# Designing a minibinder against a Uliginosibacterium NUDIX hydrolase

Target, a NUDIX hydrolase from Uliginosibacterium sp.: MIAADRQGNQLIALHACGPAALAGFAPLTHSLVLGCRDGAVLFVFNNWRQCWELPGGVIEEGESAEACARRELQEETGQTPARLLLIGAIEWRLGKAQRLEYGALFQADLSADAQAIDTEEIGATRFWNLQDEIGPVALLDVCLAKLIMAKPCRTRQ

Starting binder: LIREVKELKKETLRRFQKIRESLESLAEENGPFADILSELIDIVMDAQDDVEDQFDEIIYELFQLQ

Predicted structure:
């Protein structure tokens, strides 16, 4: 277990993998996007949960994890990067039942500024350095972002 | 079917948001009662969390059946 939140949701592991290996992580229920610009990460404010979280959502029938990631990123933030890079499968234990679910985590390099988004679900977007105080955050999403963004340079020692 | 259940979840959460917003407006308009109205807001938020979790369990079961 990497982390747990107050509701008892657990971030168990992040499994680095390519697209072909995603089929081995069942059920794959959702996609999340780590949208990066100049060392900052794009977050959305969810009006219903009243916290900042990573863009993403539930994979729909007949939809690939990548298509889900692109759709949710565009819907929630207006961002349409040309490339999404699959980082891997996120292993979760979710809800009161502690459901084993997997999510696909993608990274996107973004160059556009944060857009003014004001929908029923999403009240704001912002690029965040993961350090400044910005109010309530989804702890486990922040843990994921920190795991990826804080990696040391592996080719230098 | 997953899409239809997802859309029903969204509609339900939207309704909870409207209730919360109404309670927040009442708390602003009735300052002396703001603390007791805040307590009711907490009850509504807890109910919303429980409902969201139940929708997520159903969606999970649908993924298992695919």
């Amino acid at each position: 277990m990497i982390a747990a939140d107050r509701q008892g949701n657990q971030l168990i592991a992040l499994h680095a993998c390519g697209p072909a290996a995603l089929a081995g992580f069942a059920p794959l229920t959702h996609s999340l996007v780590l949208g990066c610009r100049d060392g900052a990460v794009l977050f959305v404010f969810n009006n219903w949960r009243q916290c900042w979280e990573l863009p993403g959502g539930v994979i729909e029938e007949g939809e690939s994890a990548e298509a889900c990631a692109r759709r949710e990123l565009q819907e929630e933030t207006g961002q349409t990067p040309a490339r999404l890079l699959l980082i891997g499968a996120i292993e979760w234990r979710l809800g009161k039942a502690q459901r084993l679910e997997y999510g696909a985590l993608f990274q996107a390099d973004l160059s556009a500024d944060a857009q003014a988004i004001d929908t029923e679900e999403i009240g704001a977007t912002r690029f965040w350095n993961l350090q400044d105080e910005i109010g309530p955050v989804a702890l486990l999403d922040v843990c994921l972002a920190k795991l990826i963004m804080a990696k040391p340079c592996r080719t230098r020692q | 079917l997953i899409r239809e259940v997802k859309e029903l979840k969204k509609e339900t959460l939207r309704r909870f948001q409207k209730i919360r917003e109404s309670l927040e407006s009442l708390a602003e308009e009735n300052g002396p009662f703001a603390d007791i109205l805040s307590e009711l807001i907490d009850i509504v938020m807890d109910a919303q969390d429980d409902v969201e979790d139940q929708f997520d369990e159903i969606i999970y079961e649908l993924f298992q059946l695919q």

Every structure and every change in binding described here comes from computation, and none has been measured.

1. What does Q48->G, in the binder's second helix, do to binding? Prediction: The replacement is computed to be favorable. Binder Q48 hydrogen bonds to the backbone of W48, a target loop residue that glycine only grazes. Binder K10 loses its packing on W48 and Q17 its hydrogen bond to it, but binder F16 and M45 now pack on W48, and Q17 on target N47. Removing the side chain may let the tryptophan settle among nonpolar neighbors. This mutant becomes the parent.

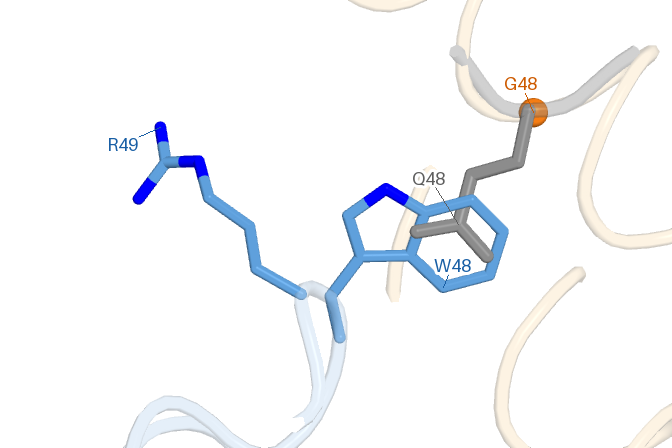
Q48->G near target W48 and R49, with the old side chain in gray, the new one in orange and target residues in blue. Only one of the repeated predictions is pictured each time, with dashes for its possible hydrogen bonds; the description keeps to bonds found in a majority of the models.

2. How does the parent respond to F16->Y with K18->Q, both in its first helix? Prediction: Predicted binding is weaker, and the parent stays. Tyrosine packs on target W48 as phenylalanine does, and binder E52 gains a hydrogen bond to W48. Neither residue at position 18 has a lasting target contact. The added hydroxyl may suit its surroundings poorly, but the contacts do not explain the loss or assign it to either replacement.

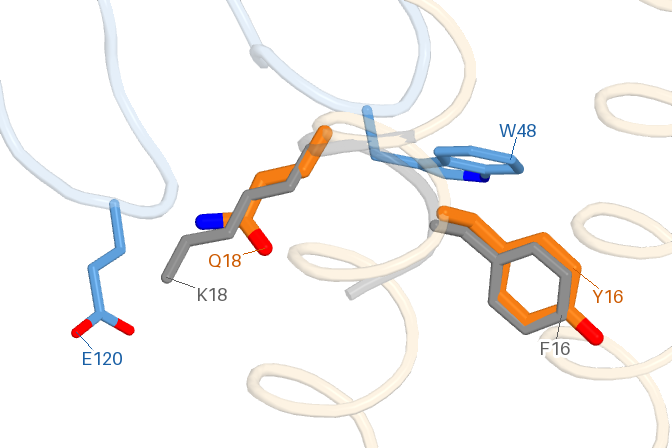
F16->Y and K18->Q, with target W48 and E120.

3. What follows from K6->N in the first helix together with F63->H in the second? Prediction: The pair is computed to be favorable. Binder K6 forms salt bridges with target E60 and E72 but lies near the like-charged R71; asparagine keeps only the packing on target V58. Binder F63 packs on target L28, T29, V58 and I59, whereas histidine packs on T29 and hydrogen bonds to the backbone of target I59. The binder's own I59 now packs on target V58, and its Q64 on target P27. Less repulsion or a satisfied backbone polar group could each help, though their shares cannot be separated. Both replacements join the parent.

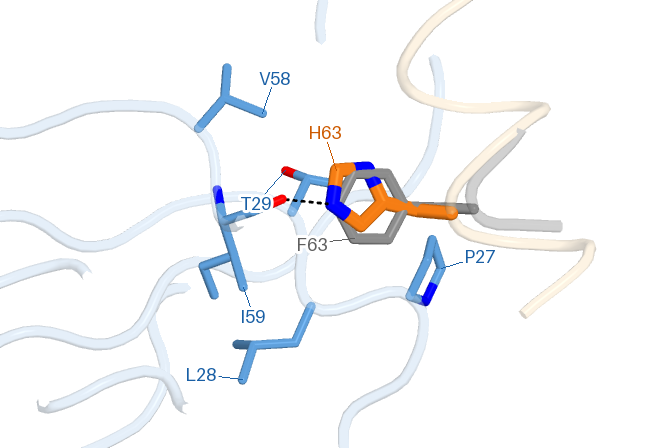
F63->H, with target P27, L28, T29, V58 and I59.

4. Does Q64->K, near the binder's C-terminus, change binding? Prediction: Predicted binding is about the same, so the parent is retained. Lysine packs on target P27 just as glutamine does, probably because either can lay its methylene groups against the proline ring. At the other end of the chain, binder I2 stops packing on target E61 without evident cost.

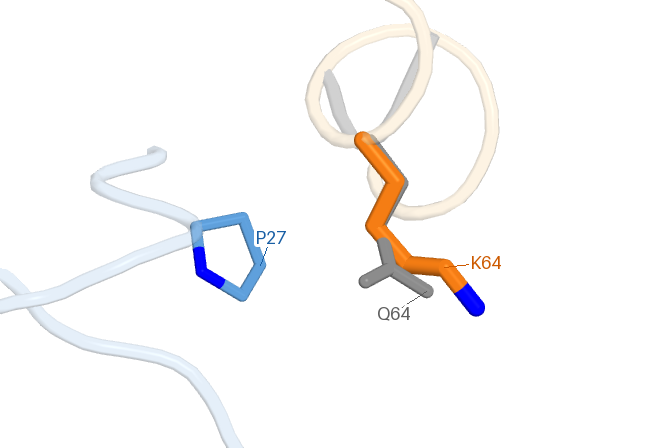
Q64->K beside target P27.

5. What is the effect of E57->Q in the binder's second helix? Prediction: The replacement is computed to be neutral and is not kept. Both side chains pack on R99, in a target strand, and binder Q17 gains a hydrogen bond to the backbone of target W48. The glutamate has no salt bridge with this arginine, which may be why its charge is dispensable.

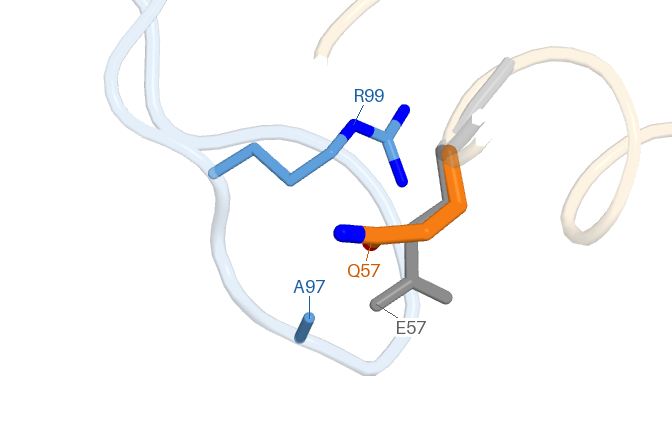
E57->Q, with target A97 and R99.

6. How does L13->Y, in the binder's first helix, fare? Prediction: It is computed to be unfavorable, and leucine stays. Either residue packs on target W48, but in the mutant binder I59 no longer packs on target V58. The larger ring may shift the binder enough to loosen a contact made by its other helix.

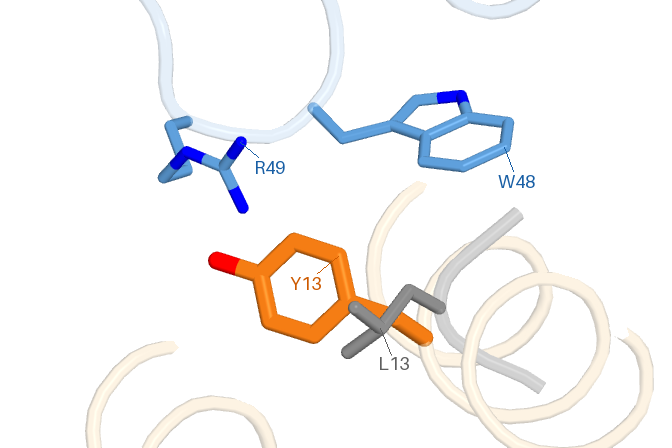
L13->Y, with target W48 and R49.

7. What happens with F16->I in the first helix? Prediction: The mutant has weaker predicted binding and is dropped. Phenylalanine packs on target W48, while the shorter, branched isoleucine makes no consistent contact with the target. Packing between binder I59 and target V58 also disappears. Taken with mutant 2, this suggests that position 16 needs the reach of a ring, perhaps a wholly nonpolar one.

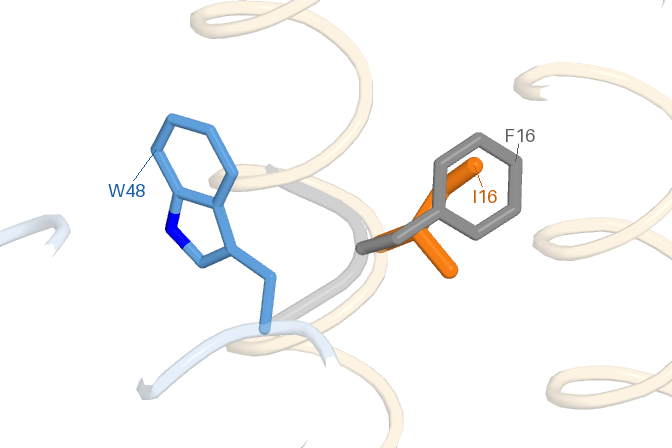
F16->I beside target W48.

8. What comes of combining R20->I in the first helix with M45->F in the second? Prediction: Computed binding is essentially unchanged, and so is the parent. Binder R20 hydrogen bonds to the backbone of target N47 and packs on target Q50; isoleucine packs on target W48 instead. Position 45 stays against W48, and binder I2 loses its packing on target E61. New nonpolar contact may offset the lost hydrogen bond.

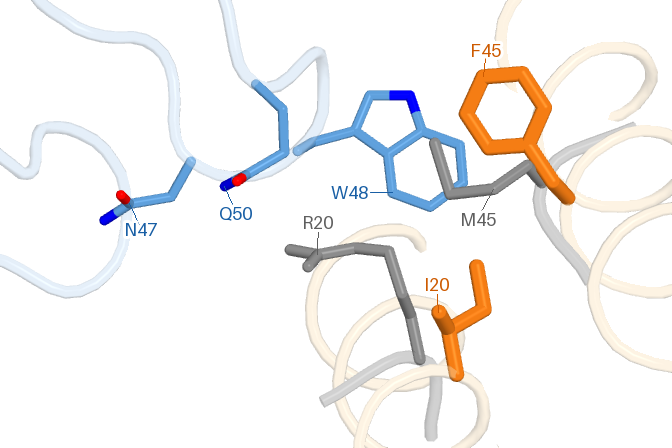
R20->I and M45->F, with target N47, W48 and Q50.

9. Does E57->N, in the second helix, alter binding? Prediction: No clear change is predicted, and E57 remains. The shorter amide hydrogen bonds to target R99, where glutamate packs against it, and binder Q17 again finds the backbone of target W48. As with glutamine, a neutral polar residue seems to serve about as well as the acid.

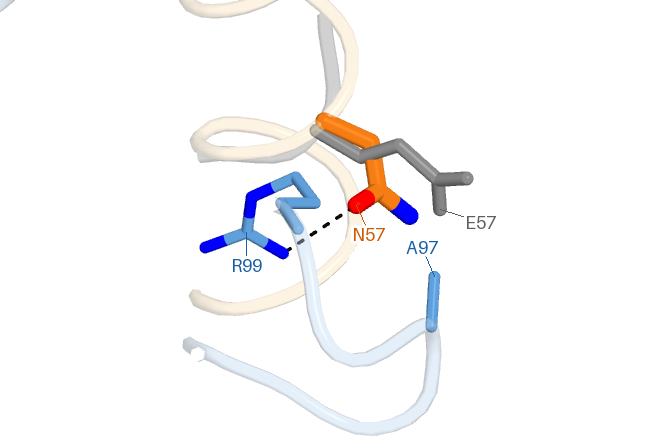
E57->N, with target A97 and R99.

10. What does R14->S do in the binder's first helix? Prediction: Predicted binding holds level, and the parent keeps R14. Arginine packs on E120, in a target loop, and forms a salt bridge with it; serine offers a hydrogen bond in their place. The ion pair may be worth little overall, since pairing charges means partly stripping them of water.

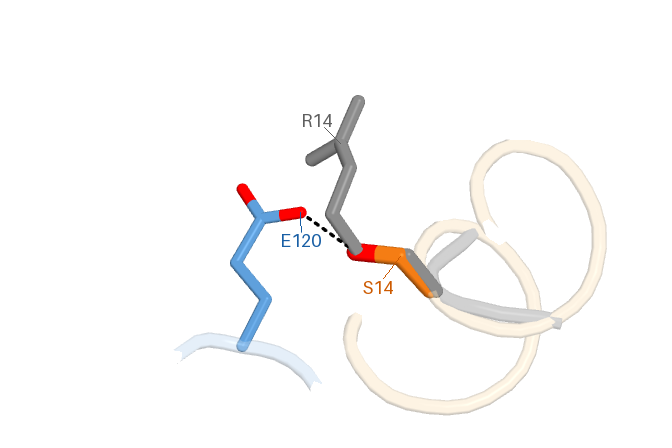
R14->S beside target E120.

11. How does the binder take M45->Y in its second helix? Prediction: This mutant is computed to bind much like the parent, which stays. Methionine packs on target W48, whereas tyrosine only brushes W48 and target Q50. Close packing from position 45 therefore appears optional, even though it arises in mutant 1.

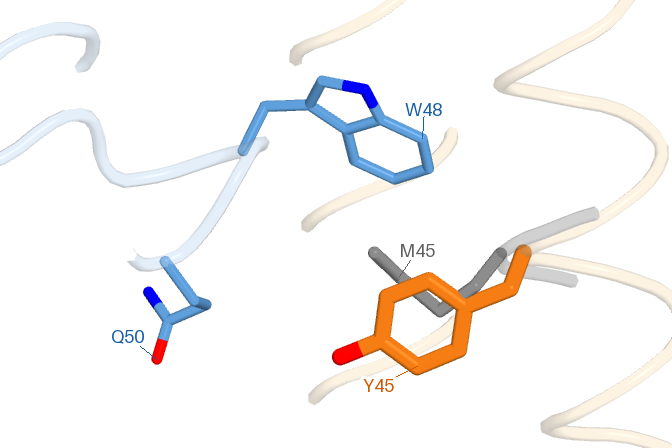
M45->Y, with target W48 and Q50.

12. What results from Q17->H in the first helix plus L65->A near the C-terminus? Prediction: The pair is computed to be neutral, and neither is carried forward. Histidine preserves the glutamine's packing on target N47 and W48 and adds a hydrogen bond to the N47 backbone. Position 65 has no stable target contact in either form. A compact polar ring seems to fit at 17, but the extra bond brings no visible net gain.

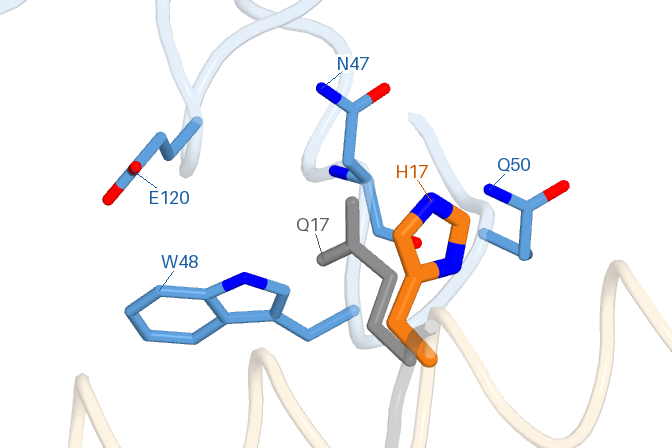
Q17->H, with target N47, W48, Q50 and E120.

13. Does L1->V, in the binder's N-terminal loop, matter? Prediction: It makes little difference to predicted binding, and L1 stays. Both residues hydrogen bond to target E61 through their backbone, a contact that should depend little on the side chain. Binder E4 moves near the like-charged E61 with no apparent penalty.

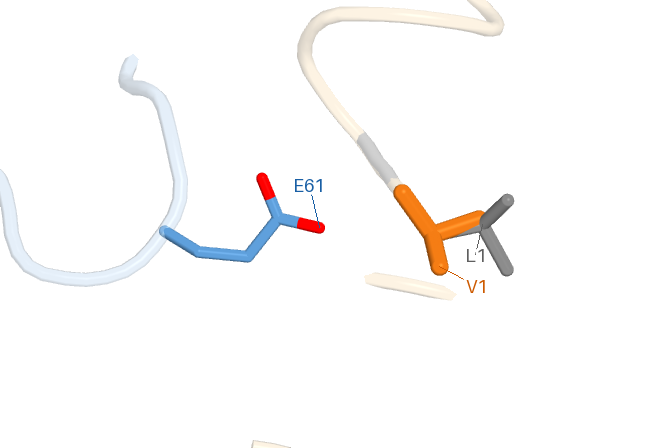
L1->V beside target E61.

14. What about I2->Y, at the start of the first helix? Prediction: Predicted binding is much weaker, and the mutant is discarded. Isoleucine packs on target E61 and hydrogen bonds to it through the binder's backbone. Tyrosine packs on target E60 and E61 but loses that bond. Since mutants 4 and 8 lose the I2 packing harmlessly, the likelier problem is a bulky ring displacing the helix tip from this acidic loop.

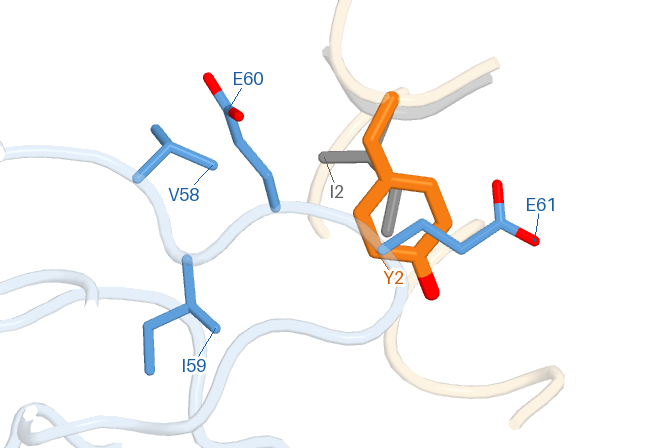
I2->Y, with target V58, I59, E60 and E61.

15. How do Q17->Y in the first helix and V44->D in the second perform together? Prediction: They are computed to be unfavorable, so the parent stands. Tyrosine still packs on target N47 and W48, while aspartate loses the valine's marginal contact with W48. Binder K10 loses its salt bridge to target E121, binder I59 leaves target V58, and binder E4 approaches the like-charged target E61. These scattered changes suggest a shifted binder, for which either replacement could be responsible.

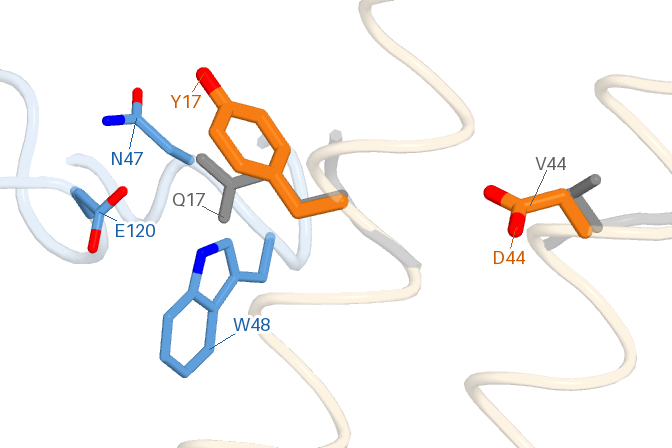
Q17->Y and V44->D, with target N47, W48 and E120.

16. What is the outcome of R14->M in the first helix with M45->F in the second? Prediction: Computed binding stays near that of the parent, which is kept. Methionine packs on target E120 without the arginine's salt bridge. Phenylalanine at 45 packs on target Q50 rather than W48, and binder Q17 gains a hydrogen bond to the W48 backbone. The result agrees with mutants 10 and 11, in which these positions seem tolerant.

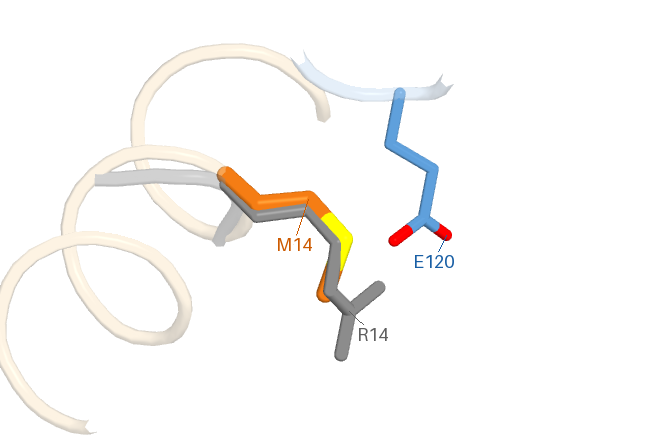
R14->M beside target E120.

17. What does N6->D do in the first helix? Prediction: The replacement is computed to be neutral, and asparagine stays. Aspartate, nearly identical in shape, keeps the packing on target V58 while bringing a negative charge close to target E72. Tolerance of that repulsion suggests that a short side chain may matter more here than its charge.

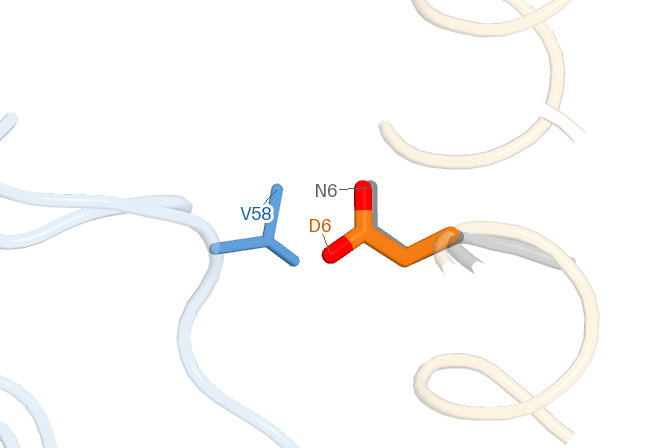
N6->D beside target V58.

18. Is binding affected by D56->S in the second helix? Prediction: Predicted binding is much the same, and the parent is unchanged. Aspartate and serine alike have only glancing contact with target R99 and E101. With opposite target charges nearby and no firm contact to either, the acid probably has little to contribute.

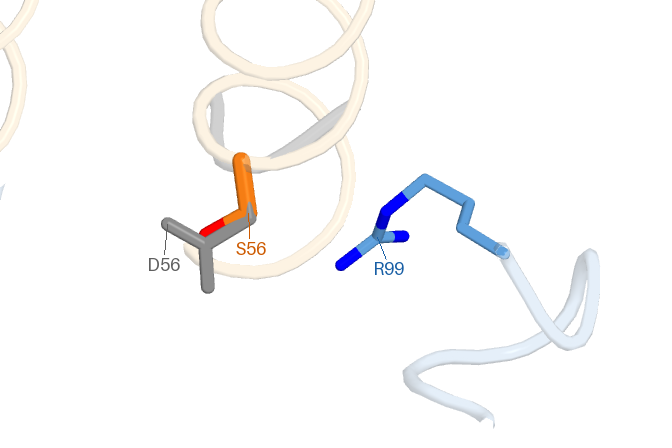
D56->S near target R99.

19. What happens when the second helix takes both D56->N and E57->N? Prediction: The pair is computed to be neutral and is not adopted. Binder N56 just skims target R99, losing the aspartate's faint contact with E101, and binder N57 trades packing on R99 for a hydrogen bond. Removing both charges may cost little because the salt bridge to R99 comes from binder D53.

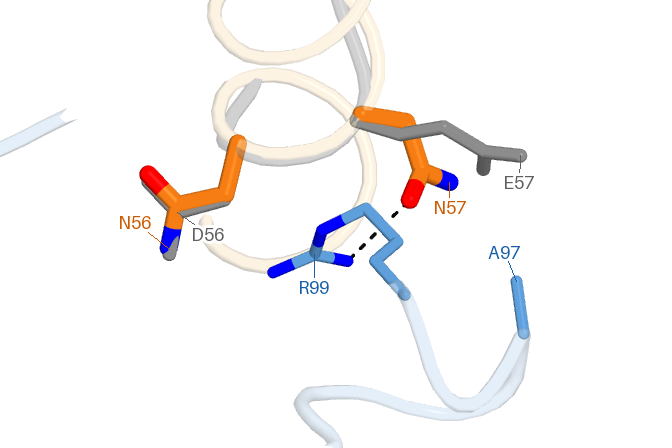
D56->N and E57->N, with target A97 and R99.

The best design overall is mutant 3, which carries Q48->G, K6->N and F63->H. Its predicted binding is much stronger than that of the starting binder, and its interface is modelled with confidence.

Final binder: LIREVNELKKETLRRFQKIRESLESLAEENGPFADILSELIDIVMDAGDDVEDQFDEIIYELHQLQ

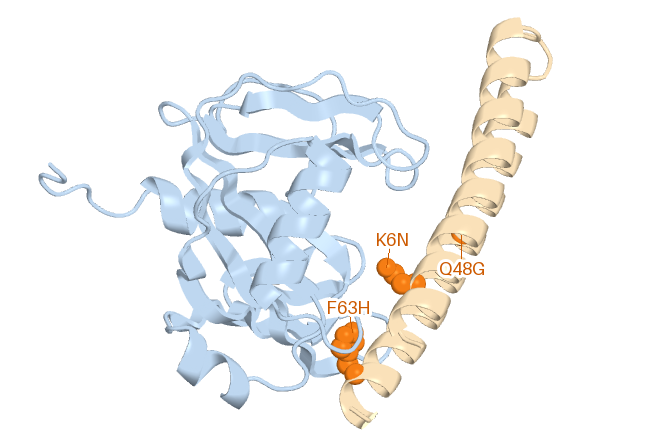
The whole final complex, with the target in pale blue, the binder in pale orange and side chains that differ from the start as orange spheres.

The predictions favor a binder that makes room for target W48 and surrounds it with nonpolar side chains: glycine at binder position 48, leucine at 13 and phenylalanine at 16, with glutamine or histidine alongside at 17. At target E61 they favor backbone hydrogen bonds from the binder's N-terminus, with isoleucine rather than a large ring at position 2. Around target V58 they favor a short polar residue at binder position 6 combined with histidine at 63, and nonpolar packing from binder I59, a contact lost in several mutants with weaker predicted binding.

Binder Y60 packs on target P27, R99 and E101, and binder K10, D50, E52 and D53 form salt bridges with target E121, K96, R49 and R99, respectively. None of these binder residues is replaced, so their importance is untested. Binder positions 1, 14, 45, 56, 57 and 64 accept the alternatives tried with little predicted change.

The predictions argue against tyrosine at binder positions 2 and 13, isoleucine at 16, and the pairs F16->Y with K18->Q and Q17->Y with V44->D. Overall, they favor a good fit around target W48, V58 and E61 over added bulk or an extra hydrogen bond.